# Mutating a minibinder against a CPXCG motif-containing cysteine-rich protein

The target is the CPXCG motif-containing cysteine-rich protein from Pseudomonadota.

Target sequence: MSYIKIQCDDCQKVHQIDAKEIDFEQVDSDERQMGAEITYEGNVEIQCDCGKNIEVNHLFWEYPEGVENHKETEVSGGTVVENTL

Starting binder: SLEKLFELLDFFSERLHEMDYKEFLKHKDKFIRLQFYANKFVSGKSELANNLAESIIKTIEKVANGEKLSIEEIYAYRRDKYYLKKELRKIFQ

Folding the sequences together gives this model.
Amino acid sequence: MSYIKIQCDDCQKVHQIDAKEIDFEQVDSDERQMGAEITYEGNVEIQCDCGKNIEVNHLFWEYPEGVENHKETEVSGGTVVENTL
Amino acid sequence: SLEKLFELLDFFSERLHEMDYKEFLKHKDKFIRLQFYANKFVSGKSELANNLAESIIKTIEKVANGEKLSIEEIYAYRRDKYYLKKELRKIFQ
Repeated sequence: MSYIKIQCDDCQKVHQIDAKEIDFEQVDSDERQMGAEITYEGNVEIQCDCGKNIEVNHLFWEYPEGVENHKETEVSGGTVVENTL
Repeated sequence: SLEKLFELLDFFSERLHEMDYKEFLKHKDKFIRLQFYANKFVSGKSELANNLAESIIKTIEKVANGEKLSIEEIYAYRRDKYYLKKELRKIFQ
């Protein structure tokens, strides 16, 4: 099970967001020799109990279909403790 | 049109995995047109759009200079293409 753990920059509480909680959308594509390479994006915002807003943005690319070739995660408001996305 | 810029961005994106200097030379006219359309639609619009376009052009310039792109650089191009299209659609809608 893929997830990301983020420590709040203000109060140090650790939050876990599971991959199944992230709504990924197809946002771009590139035609390549064995079909389309698809760009997926998921964005999640949570608010820590202390009021800090934490945002996670995750991109991944599939090519060919069903094969993940690359991924990126950006986090604001917190610090990544562990990322298995 | 904005659509022509997007077509040129996609053209290079689809070919970066295999494009060396020799292949780039066949498409030098497309790169010149990409720079023209990027300047036309990006200039004076937003700092984000300008930074994304600059990053994209620098990546293609590496190929034009005979450099080999890393996997990270290829996917940075694809990320920046998506966000540039998104920003320009917002500006021109």

All structures and binding changes described here are computational predictions, not experimental observations.

## 1. S43G

The binder's Ser43 sits in a loop and has no lasting contact with the target. What happens when it becomes glycine?

The mutation is predicted to be neutral. Gly43 also stays clear of the target, which probably explains the indifference. The starting design remains the incumbent, the best design so far and the basis for the next mutant.

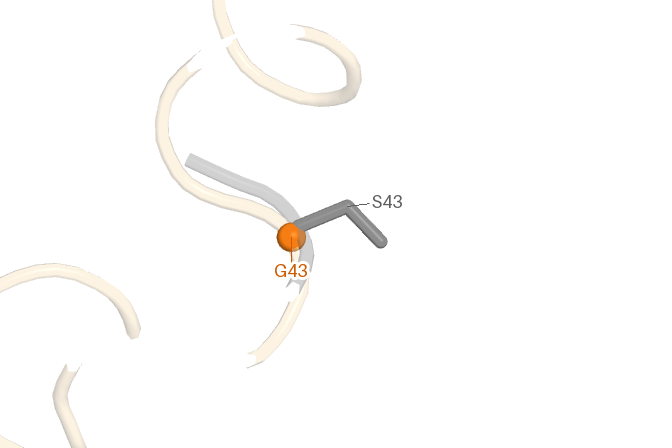
S43G, with the old side chain gray and the new one orange; target residues, blue in close-ups, are too distant to appear here. In every panel, a dashed line is a polar contact in that particular model; the discussion ignores those that don't recur across predictions.

## 2. R78F

Arg78, on the binder's helix 4, forms salt bridges with target Asp30 and Glu37, rests against Trp61 and lies near the like-charged Arg32. How does phenylalanine fare there?

This mutant is predicted to bind much more weakly, and its placement on the target is uncertain. Phenylalanine could in principle pack against tryptophan, but it cannot pair with carboxylates, so the lost charge is a likely cause.

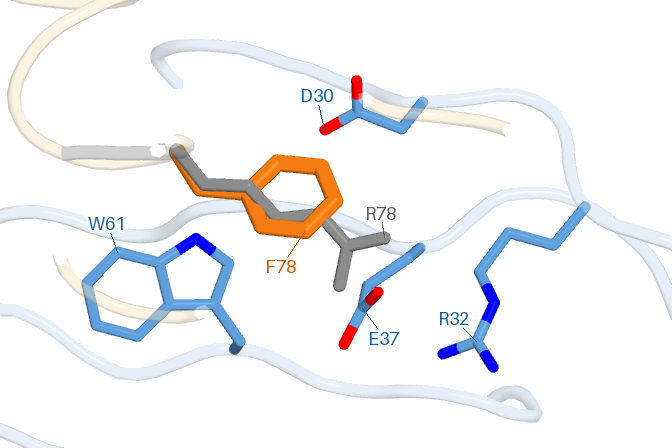
R78F, overlaid on the incumbent's pose, with target Asp30, Arg32, Glu37 and Trp61.

## 3. Y75L

Also on helix 4, Tyr75 hydrogen-bonds to target Glu37 and packs against it, Trp61 and His70. What does leucine do in its place?

The predicted effect is strongly negative, and no reliable complex emerges. Leucine is hydrophobic but has neither the broad ring nor the hydroxyl, and either may be needed here.

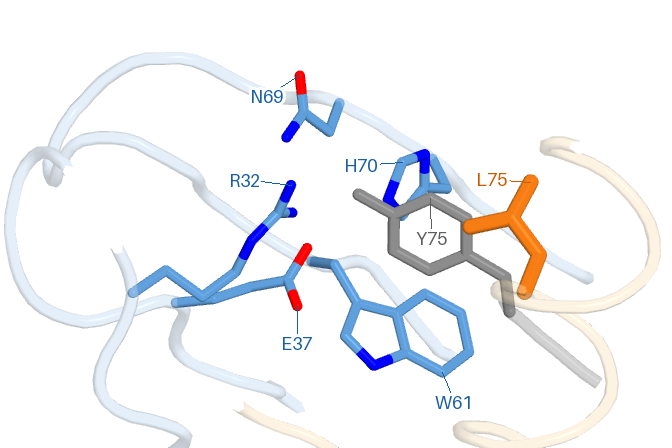
Y75L beside target Arg32, Glu37, Trp61, Asn69 and His70.

## 4. E14P, H17D and R78D

Binder Glu14, in helix 1, touches target Asp30 and Glu31 and hydrogen-bonds to the latter's backbone. The binder's loop residue His17 hydrogen-bonds to target Arg32, while its Arg78 pairs with target Asp30 and Glu37. What follows from changing all three?

The combination is predicted to be highly deleterious and yields no trustworthy pose. Proline may distort the helix, and Asp78 would face acids that repel it, but the individual effects cannot be separated.

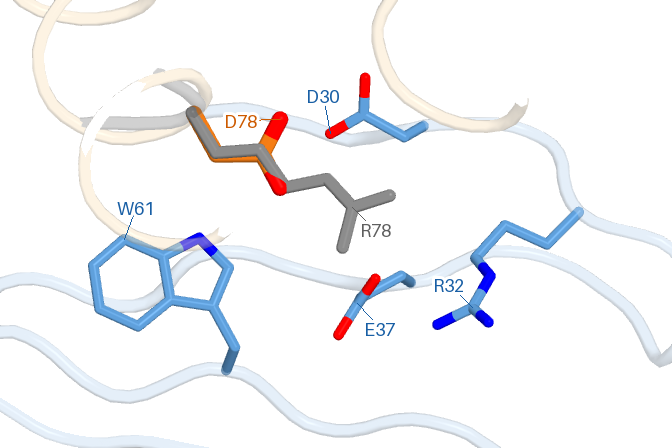
R78D, superimposed on the incumbent's pose, with target Asp30, Arg32, Glu37 and Trp61.

## 5. E18Y

Glu18, in a binder loop, only grazes target Arg32. Does tyrosine make a difference?

Predicted binding is essentially unchanged, so the mutation is not kept. Tyr18 finds no consistent partner, and apparently little is gained or lost.

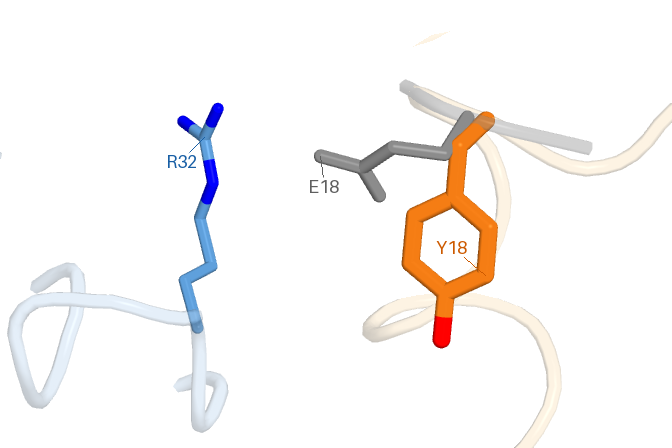
E18Y near target Arg32.

## 6. R79P

The binder's Arg79, in helix 4, lies across target Leu59, Trp61 and Glu72, forming a salt bridge with the glutamate. How does proline compare?

It is predicted to be strongly deleterious. Pro79 still touches Trp61 and Glu72 but loses Leu59 and the salt bridge, and binder Tyr75 lets go of target Glu37 and Trp61. New contacts, including a hydrogen bond from binder Glu18 to target Gln33, do not compensate. Besides removing a charge, proline probably disturbs the helix.

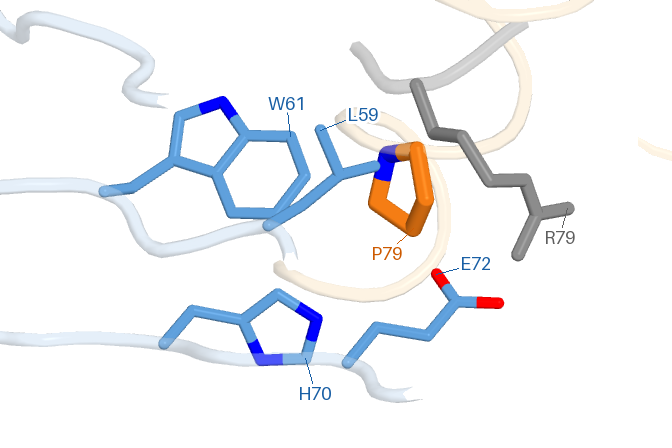
R79P with target Leu59, Trp61, His70 and Glu72.

## 7. K4M, S13F and Y75F

In the binder's helix 1, Lys4 has no stable target contact and Ser13 hydrogen-bonds to target Asp30. Binder Tyr75 bonds to target Glu37 while leaning on Trp61 and His70. What comes of making all three less polar?

The predicted effect is large and negative, with no dependable binding arrangement. Losing the serine and tyrosine hydroxyls is a plausible cause, as is crowding by Phe13, though no single mutation can be blamed.

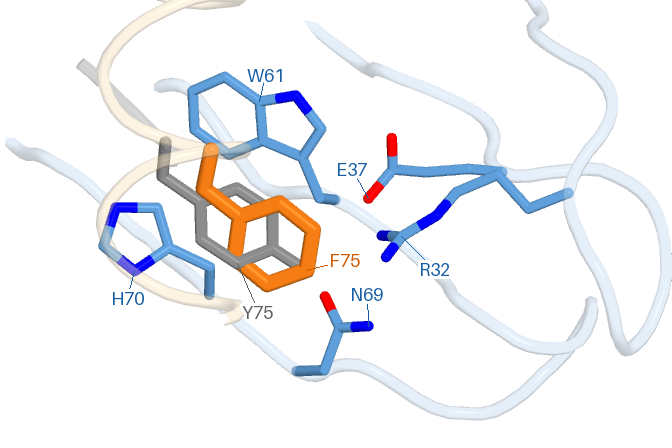
Y75F among target Arg32, Glu37, Trp61, Asn69 and His70.

## 8. R79H

Binder Arg79 combines packing on target Leu59 and Trp61 with a salt bridge to Glu72. What is the effect of histidine?

The mutant is predicted to bind more weakly. His79 stays against Leu59 and Trp61 but no longer contacts Glu72. Histidine is shorter and mostly uncharged, which suggests that packing alone does not replace arginine's reach and charge.

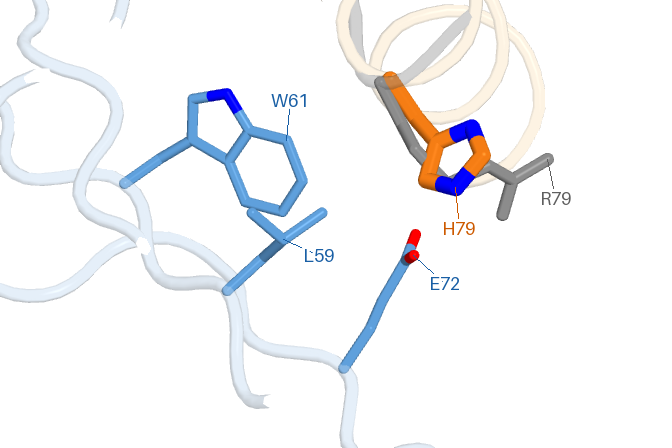
R79H facing target Leu59, Trp61 and Glu72.

## 9. H17D

His17, in the binder loop after helix 1, rests against target Arg32 and hydrogen-bonds to it. What happens when aspartate is introduced by itself?

The mutation is predicted to be beneficial, and this mutant becomes the incumbent. Asp17 forms a salt bridge with Arg32, and binder Arg78 now packs against that arginine too. A negative charge probably complements it better than histidine does. The result for mutant 4 therefore likely arose from the accompanying mutations.

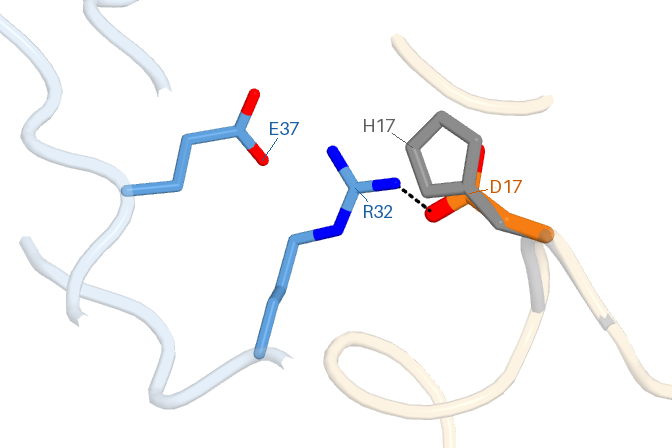
H17D with target Arg32 and Glu37.

## 10. I71V, Y75V and K85R

Along the binder's helix 4, Ile71 brushes target His70, and Lys85 pairs with target Asp28. Binder Tyr75 now hydrogen-bonds to target Arg32 as well as Glu37, while still packing on Trp61 and His70. How do two valines and an arginine perform?

Together they are predicted to be severely deleterious, leaving the binder's position unresolved. Y75V is the leading suspect, given the result with leucine, but it is not tested alone.

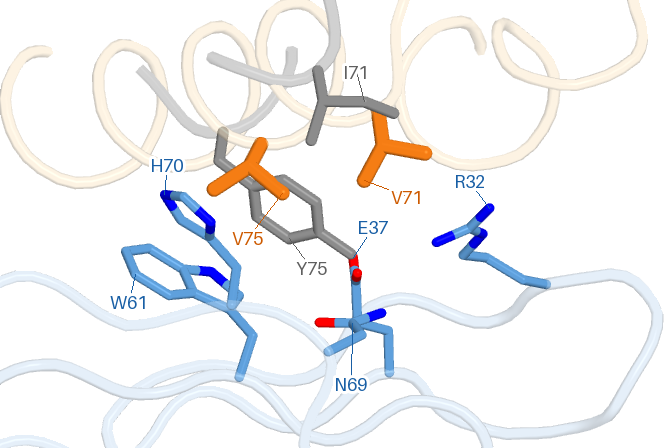
Y75V and I71V near target Arg32, Glu37, Trp61, Asn69 and His70.

## 11. R79Y

The incumbent's Arg79 still covers target Leu59 and Trp61 and pairs with Glu72. What does tyrosine change?

This mutant is predicted to bind far more weakly. Tyr79 keeps the Leu59 and Trp61 packing and hydrogen-bonds to target Glu74, while binder Tyr82 loses touch with target Asp28. Proline, histidine and tyrosine all forfeit the Glu72 salt bridge, making it a likely common factor.

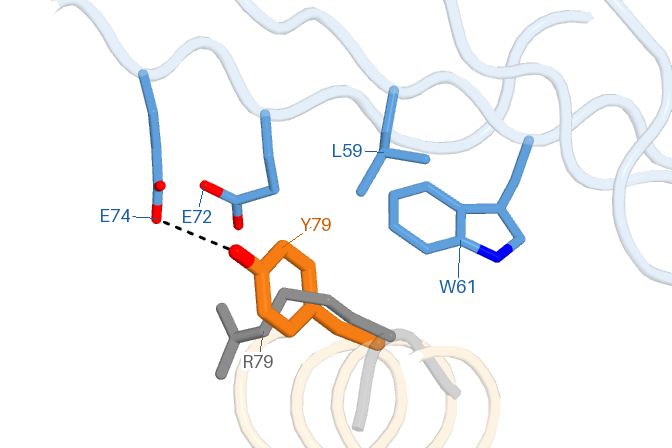
R79Y alongside target Leu59, Trp61, Glu72 and Glu74.

## 12. E14R, R78T and R79L

Binder Glu14 bonds to the backbone of target Glu31 but sits close to the like-charged Asp30. Binder Arg78 and Arg79 both touch target Trp61 and pair with Glu37 and Glu72, respectively. What results from shifting positive charge from helix 4 to helix 1?

The predicted effect is sharply negative, and the complex cannot be modelled with confidence. Any attraction Arg14 offers is presumably outweighed by the loss of the helix 4 salt bridges, although Arg14 could itself be harmful.

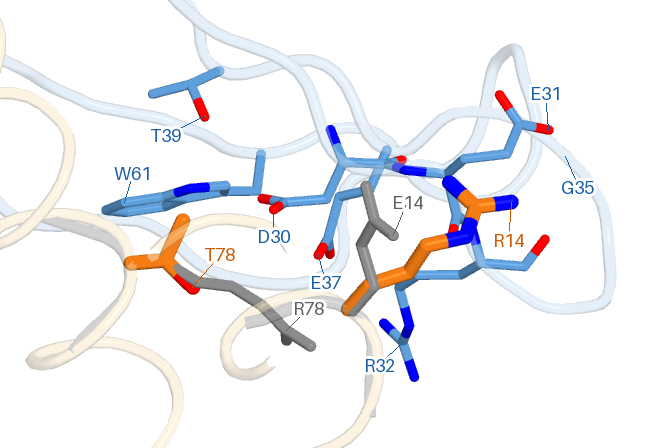
R78T and E14R, placed on the incumbent's pose, with target residues including Asp30, Glu31, Arg32, Glu37 and Trp61.

## 13. E18Y, R78K and Y83R

Binder Glu18 just reaches target Gln33, and binder Arg78 pairs with target Glu37 while touching Arg32 and Trp61. Tyr83, on the binder's helix 4, hydrogen-bonds to target Glu41 and Asn57 and contacts Leu59. How does this trio of mutations fare?

The mutant is predicted to bind more tightly, so all three join H17D in the incumbent. Tyr18 settles against Gln33, and Lys78 bridges to target Asp30 as well as Glu37. Arg83 keeps the Asn57 bond and trades its other contacts for a salt bridge with target Glu74, while binder Tyr82 picks up Leu59.

Better charge pairing with the target's acidic strands may explain the gain. E18Y was neutral in the starting design, but each mutation's share here is unknown.

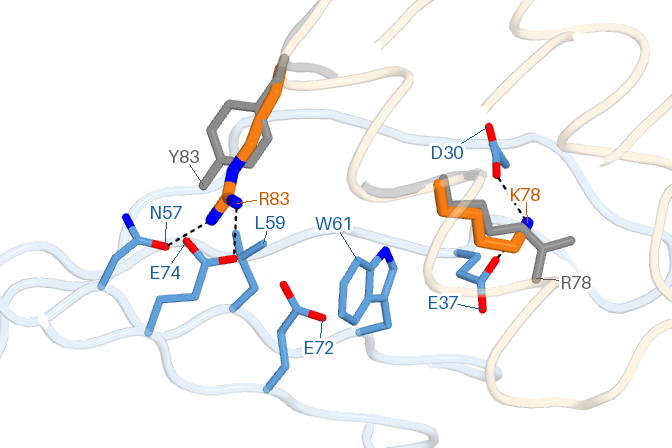
R78K and Y83R with target Asp30, Glu37, Asn57, Leu59, Trp61, Glu72 and Glu74.

## 14. Y18E, L48K and K78R

In the binder, Tyr18 touches target Gln33, Lys78 pairs with target Asp30 and Glu37, and helix 3's Leu48 has no persistent target contact. What if the first two revert and the leucine becomes lysine?

The predicted effect is negative. Glu18 scarcely meets Gln33, Arg78 keeps the Glu37 bridge but lacks Asp30, and Lys48 stays off the interface. This hints that Tyr18 or Lys78 contributes, although L48K might instead unsettle the binder's fold.

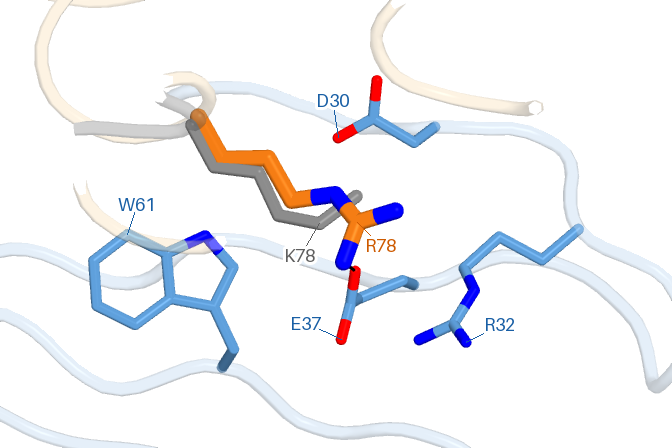
K78R beside target Asp30, Arg32, Glu37 and Trp61.

## 15. K78R, Y82R and R83K

On the binder's helix 4, Tyr82 spreads over target Val27, Asp28, Glu41 and Leu59, hydrogen-bonding to Glu41. Binder Lys78 engages target Asp30 and Glu37, and binder Arg83 engages target Asn57 and Glu74. What does a more positively charged set do?

It is predicted to be strongly deleterious. Arg82 forms a salt bridge with Glu41 but packs only on Val27. Arg78 loses Asp30, Lys83 loses Asn57, and binder Arg79 no longer packs against target Glu72. Extra charge seemingly cannot make up for this combined loss of fit.

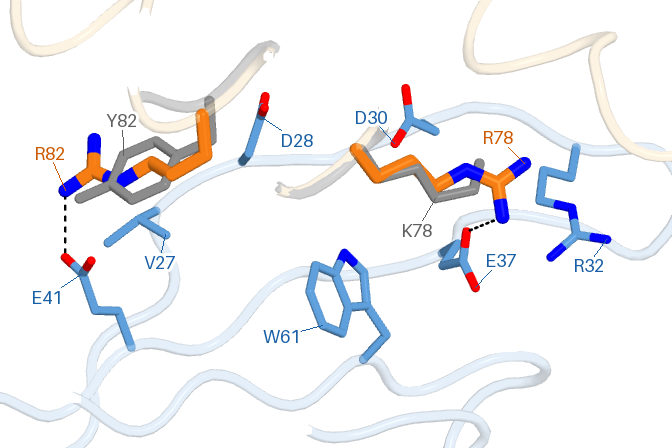
K78R and Y82R with target Val27, Asp28, Asp30, Arg32, Glu37, Glu41 and Trp61.

## 16. D10E, D17E and K78R

Asp10, in the binder's helix 1, lies near the like-charged target Asp28 and Asp30. Binder Asp17 packs and pairs with target Arg32, and binder Lys78 bridges target Asp30 and Glu37. What happens when each grows longer but keeps its charge?

The mutant is predicted to bind much more weakly. Glu10 remains near the same acids, Glu17 retains its salt bridge without the packing, and Arg78 touches Asp30 without pairing with it. Binder Glu14 also loses its Asp30 contact and its bond to the backbone of target Glu31. The longer side chains may displace helix 1, but which is responsible is unclear.

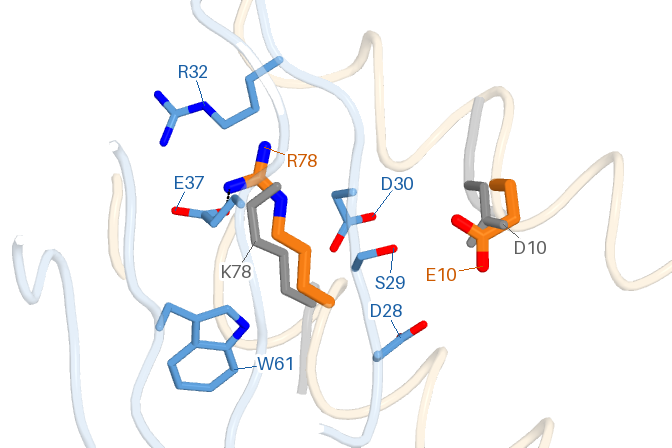
K78R and D10E near target Asp28, Ser29, Asp30, Arg32, Glu37 and Trp61.

## The final design and the target's preferences

The best design overall is mutant 13, carrying H17D, E18Y, R78K and Y83R. It is predicted to bind far more tightly than the starting binder, and its interface is modelled with confidence.

Final binder: SLEKLFELLDFFSERLDYMDYKEFLKHKDKFIRLQFYANKFVSGKSELANNLAESIIKTIEKVANGEKLSIEEIYAYKRDKYRLKKELRKIFQ

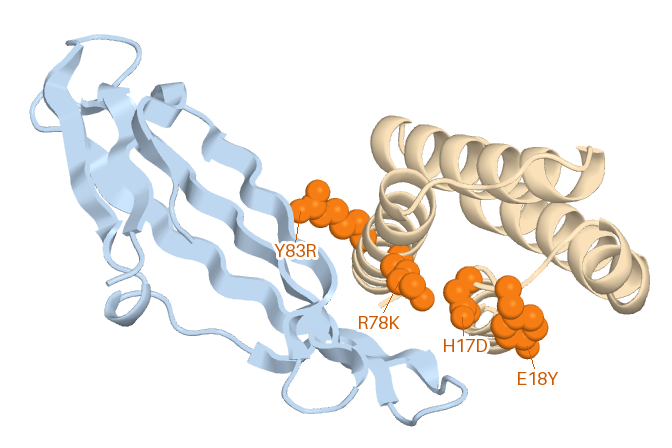
The final complex, with the target pale blue, the binder pale orange and the side chains that differ from the start as orange spheres.

The predictions favor a binder whose helix 4 presents basic and aromatic side chains to the target's acidic strands. Single mutations give the clearest support for Tyr75, with its ring against target Trp61 and His70, for a positive charge at 78 beside target Glu37, and for Arg79 reaching target Glu72. Evidence from combined mutations favors lysine at 78, tyrosine at 82 and arginine at 83. Binder Lys81 and Lys85 pair with target Asp28, though neither is tested alone.

Target Arg32 calls for the opposite charge, which aspartate at binder position 17 supplies. Nearby, binder Ser13 and Glu14 provide hydrogen bonds and Tyr18 adds packing.

The predictions disfavor proline in the contacting helices, aliphatic replacements for Tyr75 and loss of charge at 78 or 79. They also caution against choosing by charge alone, since side-chain length and shape appear to decide whether the surrounding contacts survive.